The nanobody covered a helical surface of an HPt domain-containing protein from Desulfovibrionaceae, where a hydrophobic patch lay between acidic and basic side chains. Every structure and every effect on binding described here was predicted by computation, and none was measured. Residues are numbered sequentially along each chain, not by an antibody scheme.

Target sequence: MDAASIAGALGKIGYDVDLYLDLCRICLQEIPVLRERLAGCPAQGSEEVFRLAHSCKNTCGAIGADICAALCARVETAARAGDAGETGALVGELVPELVRVEATVRRVLEDPVAYGLVPPE

Starting nanobody: QVQLVESGGGLAQAGGSLRLSCAASGRTFDIVSVAWFRQPPGKEREFVAAGFIESRSAYYADSVKGRFTISRDNAKNTVYLQMNSLKPEDTAVYYCAASDGIVLDPPEEYDYWGQGTQVTVSS

Structure prediction before any mutation:
């Protein structure tokens, strides 16, 4: 997640920095739960994996975590196709990416100015 | 697995107020985003407002900012749309929508939809 991706996400909400930071806070609450549920992938049905990936795609996309959102979309497609092997492999890539997104979102919230997130006066 | 039912629509005068309710039932604990959309007569469905679980922040269409407020009562699994300073242009069928993820204004990203409630604002 970089400055250009954050700027893109801000543009979708009219550059409302306060709203963007609230979306980041929601992401921090949701990502650990999504990661834990996805890590149990072989024990879950393809419908549950599809639903988790769909939710994760939207959540990551909303804050500009575009690499994560793209991985979520690939998991979503593989799960819908019933391709358990590809789904498992893609979840194996997605779980570490969720860890990276969580760490970045924490840094954004700790120092928003470093990421170009300056509230209007 | 989530059902949404709107209520509170009806007839109002321009400048008046209405409060819409959206009751959610089923597997509601996963819902992260809730929204209101509307479909004016002869027009496509358009975004009105979005709210998020555990956040006081909301996202509004420009046409309703300052007049409409989205809120929720988590104990009742109910979302509200307070509509003040109503205009004839607000006449539409109003739909409640929900998602398990963060979603703003694209209707195709909302997974659950209500049946709609009619709001008519006379001049």

Each mutant was compared with the baseline, the best design up to that point, and a mutation was carried forward only where stated.

Ile102Asn, in CDR3, was predicted to bind far worse. The binder's isoleucine had rested against target Leu23, Ile26, Thr59 and Ala62, with a backbone hydrogen bond to Thr59. With asparagine, no reliable binding mode emerged, probably because a polar amide suited this largely hydrophobic site poorly.

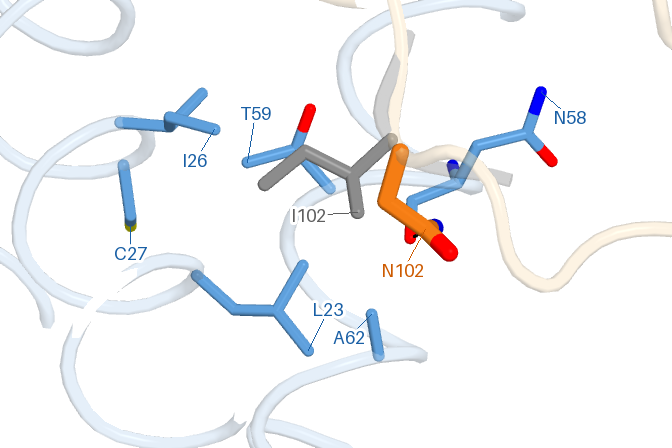
Ile102Asn (old side chain gray, new orange) among target Leu23, Ile26, Thr59 and Ala62 (blue). The close-ups each come from a single predicted structure, whose polar contacts are dashed; the description keeps to bonds found in a majority of the models.

With Ala58Leu, in CDR2, the modelled interaction became much weaker. Neither side chain made lasting contact with the target, yet binder Asp30 and Asp100 both lost their salt bridges to target Arg51. The effect was presumably indirect, perhaps through the shape of the loop.

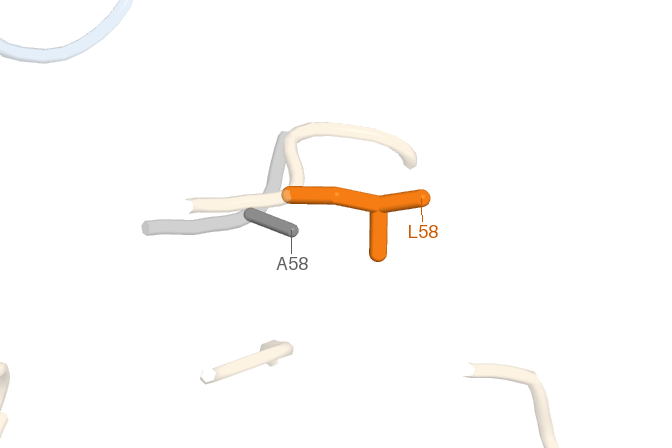
Ala58Leu, with no target residue near enough to draw.

Phe52Gln scored far below the baseline. The CDR2 phenylalanine had lain against target Leu23 and Ile26, whereas the glutamine mutant could not be docked with confidence. A flexible polar side chain was likely a poor substitute for the ring on these aliphatic residues.

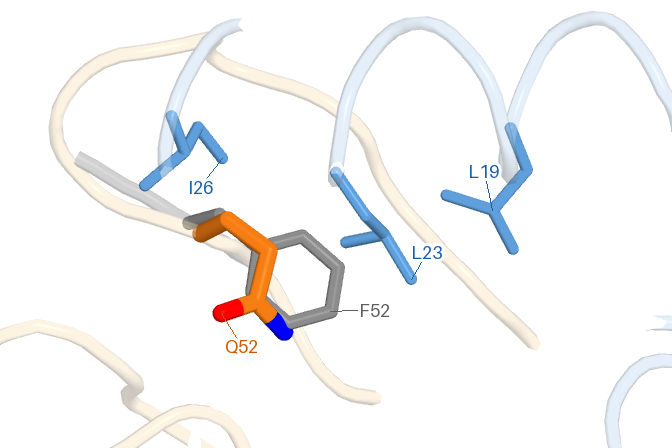
Phe52Gln, laid onto the earlier design's pose, beside target Leu19, Leu23 and Ile26.

Phe52Val was predicted to bind much worse too. Valine still reached target Leu23 and Ile26, but contacts shifted elsewhere: binder Asp30 lost its salt bridges to target Arg37 and Arg51, while binder Glu109 gained one to target Lys57. Together with the glutamine result, this suggested that the position needed bulk as well as hydrophobicity.

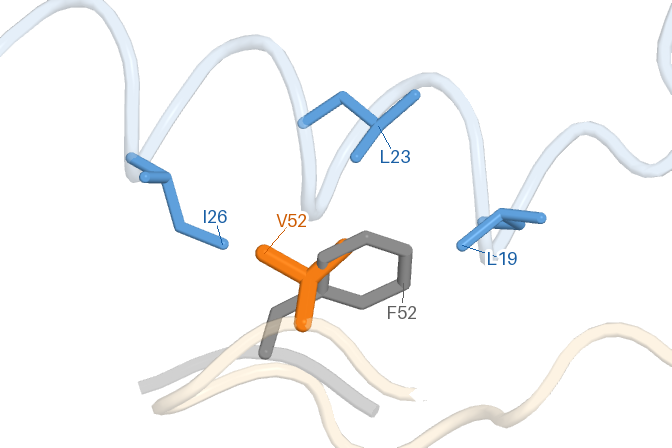
Phe52Val beside target Leu19, Leu23 and Ile26.

Gly101Lys greatly weakened the modelled interaction. The CDR3 glycine had only grazed target Ser55, Asn58 and Thr59. Lysine pressed against Ser55 and CDR2 picked up contacts, but binder Asp30 lost its salt bridge to target Arg37. The long side chain may have needed more room than the site offered.

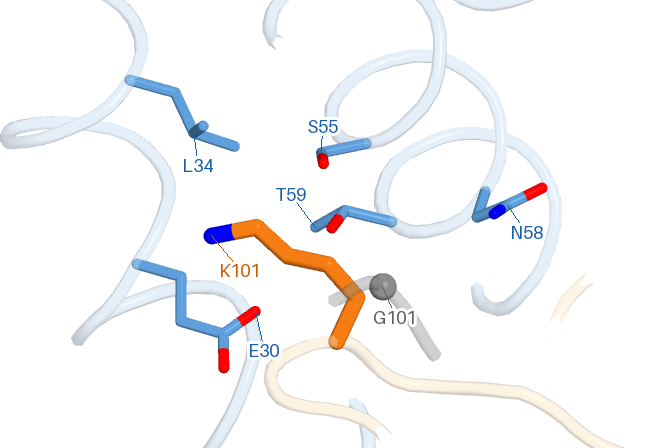
Gly101Lys near target Glu30, Ser55, Asn58 and Thr59.

Ala58Pro scored below the baseline. Like alanine, proline had no persistent contact with the target. Nearby, binder Ser57 traded its packing against target Asp22 for Leu19, which binder Phe52 also reached. As with leucine, a disturbance of CDR2 was a plausible cause.

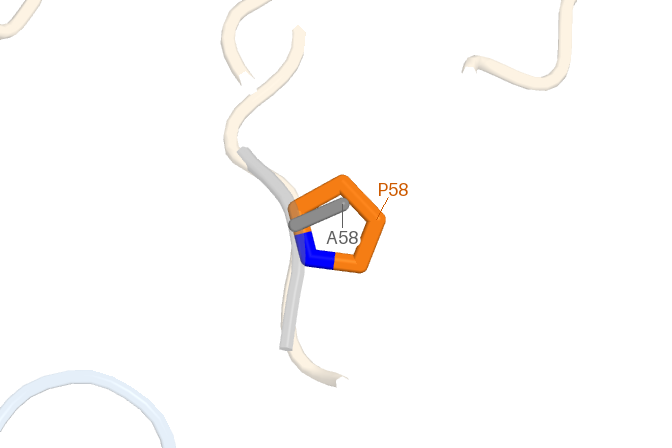
Ala58Pro, with no target residue in drawing range.

For Gly101Pro, predicted binding was far worse. Glycine's light contact with target Ser55, Asn58 and Thr59 gave way to a complex with no dependable arrangement. Proline adds bulk and restricts the backbone, and either could have kept CDR3 from seating.

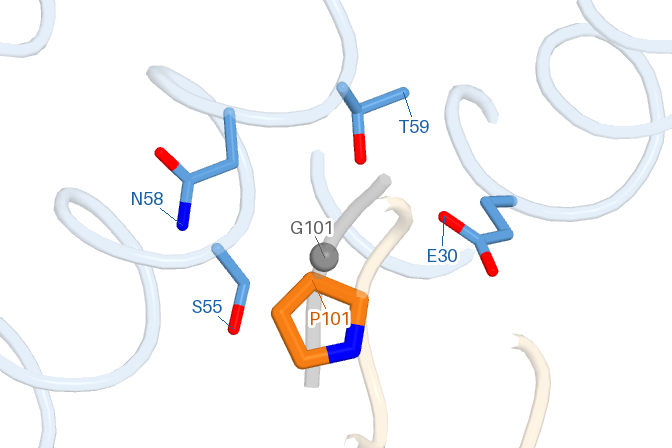
Gly101Pro near target Glu30, Ser55, Asn58 and Thr59.

Ile53Val was predicted to bind better and became the new baseline. The CDR2 isoleucine had just brushed target Ile26, and valine, one carbon smaller, made no regular contact at all. The contacts did not account for the gain.

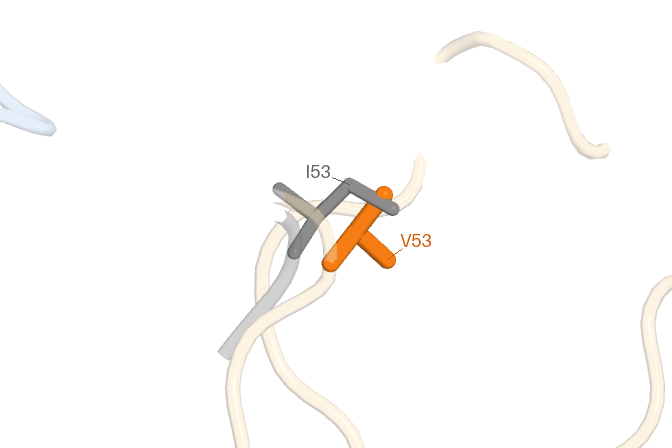
Ile53Val, with no target residue close enough to show.

The modelled interaction weakened with Asp100Leu. The CDR3 aspartate had formed a salt bridge with target Arg51 and a backbone hydrogen bond to target Ser55. Leucine kept the hydrogen bond and leaned on Arg51, but that arginine lost its salt bridges to both this position and binder Asp30. Aliphatic packing apparently did not make up for them.

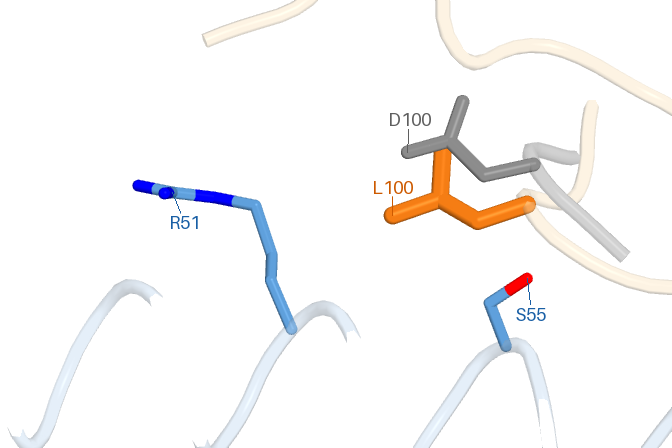
Asp100Leu beside target Arg51 and Ser55.

Asp100Phe scored above the baseline and was carried forward alongside Ile53Val. Phenylalanine lay against target Arg51, at the cost of the same two salt bridges and the hydrogen bond to target Ser55. Since leucine had fared worse, hydrophobicity alone was an unlikely explanation. A flat aromatic ring can stack on arginine's guanidinium group in a cation–π interaction, which may have made the difference.

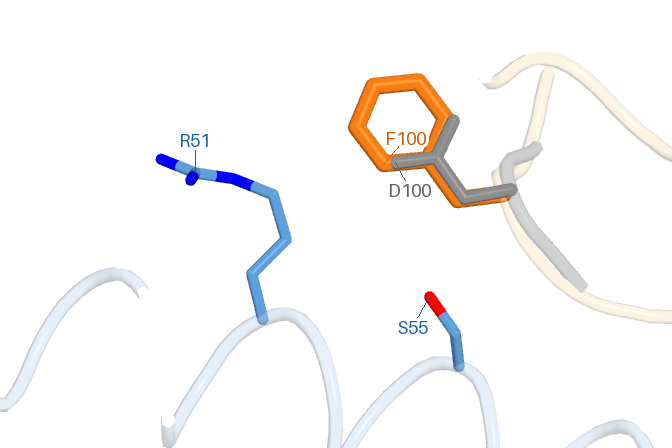
Asp100Phe beside target Arg51 and Ser55.

Arg27Tyr, in CDR1, was predicted to bind worse. In this baseline the binder's arginine sat near the like charge of target Arg37 but also formed a salt bridge with target Glu48. Tyrosine removed both and only skimmed Arg37, suggesting that the bridge had been worth more than the repulsion cost.

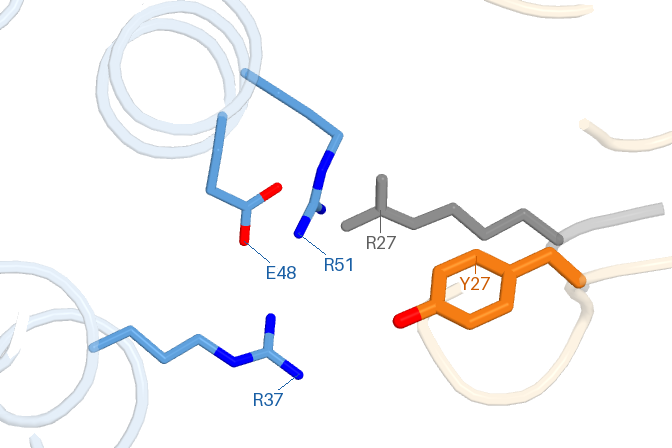
Arg27Tyr near target Arg37, Glu48 and Arg51.

Glu109Tyr fell far below the baseline. The CDR3 glutamate had hydrogen-bonded to target Asn58, which tyrosine hardly reached. Losing that bond probably contributed, as may losing a negative charge near target Lys57.

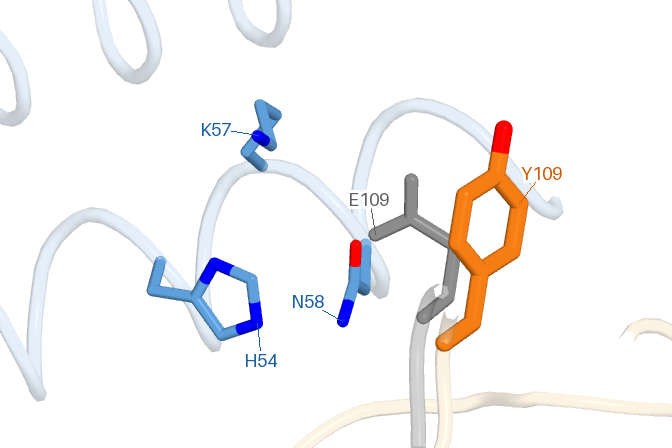
Glu109Tyr near target His54, Lys57 and Asn58.

With Gly101Leu, the modelled interaction grew far weaker. Where glycine had lightly touched target Ser55 and Thr59, leucine pushed against Ser55 and Asn58, and the binder shifted on the target. CDR2 gained packing, but the salt bridges from binder Arg27 to target Glu48 and binder Asp30 to target Arg37 broke. Lysine, proline and leucine thus all pointed to a site with little space for a side chain.

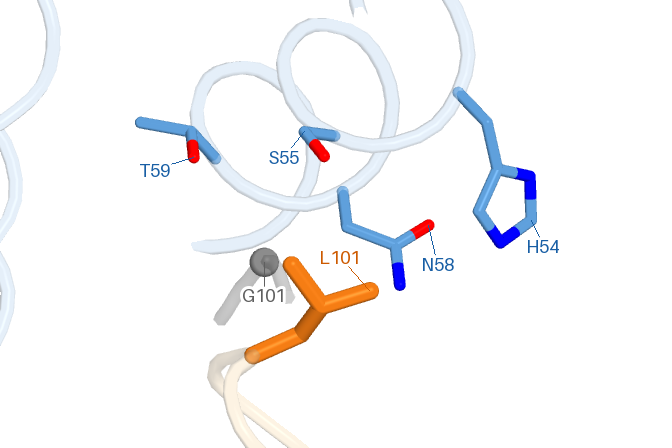
Gly101Leu beside target His54, Ser55, Asn58 and Thr59.

Tyr112Asn was predicted to bind worse than the baseline. The CDR3 tyrosine had made only glancing contact with target Arg51, and asparagine had no consistent partner. So small a change in contacts explained little, though the ring may have supported its own loop.

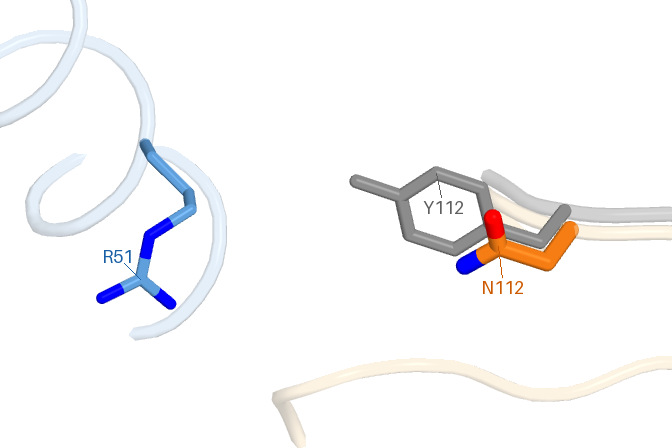
Tyr112Asn near target Arg51.

Glu54Lys strengthened the modelled interaction and was kept. The CDR2 glutamate had been in marginal contact with target Ile26 and Gln29. Lysine lay along Gln29 and formed a salt bridge with target Glu30, so reversing the charge likely helped by complementing this acidic edge of the site.

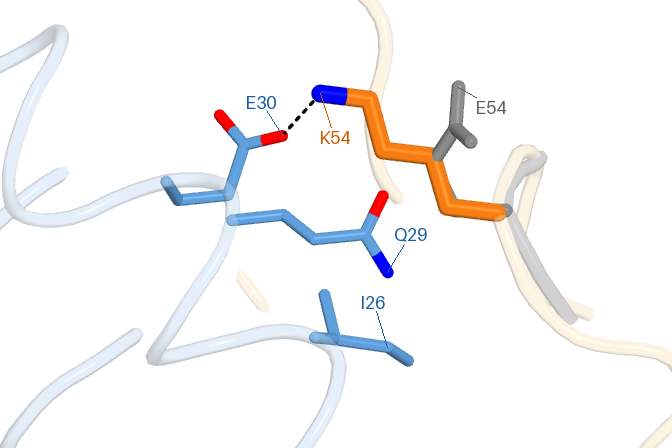
Glu54Lys beside target Ile26, Gln29 and Glu30.

The best design overall was Ile53Val + Glu54Lys + Asp100Phe. It was predicted to bind far better than the starting nanobody, and its interface was modelled with confidence.

Final nanobody: QVQLVESGGGLAQAGGSLRLSCAASGRTFDIVSVAWFRQPPGKEREFVAAGFVKSRSAYYADSVKGRFTISRDNAKNTVYLQMNSLKPEDTAVYYCAASFGIVLDPPEEYDYWGQGTQVTVSS

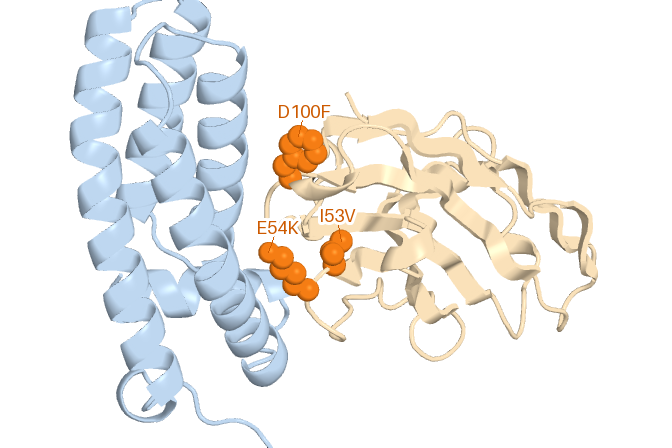
The whole final complex, with the target pale blue, the binder pale orange and the side chains that differ from the start as orange spheres.

The predictions favored a binder that covered target Leu23 and Ile26 with large hydrophobic side chains, Phe52 and Ile102, and kept glycine at binder position 101. Binder Tyr59 and Leu104 extended this cover to target Ile13, though neither was varied. Around that core, the preferred binder residues were an aromatic ring at 100 against target Arg51, lysine at 54 for target Glu30, arginine at 27 for target Glu48 and glutamate at 109 near target Asn58. Ala58, Val53 and Tyr112 of the binder were also preferred despite little or no direct contact. The changes to avoid, by these predictions, were polar side chains at 52 or 102, a smaller one at 52, added bulk at 58 or 101, and an aliphatic side chain in place of the ring at 100.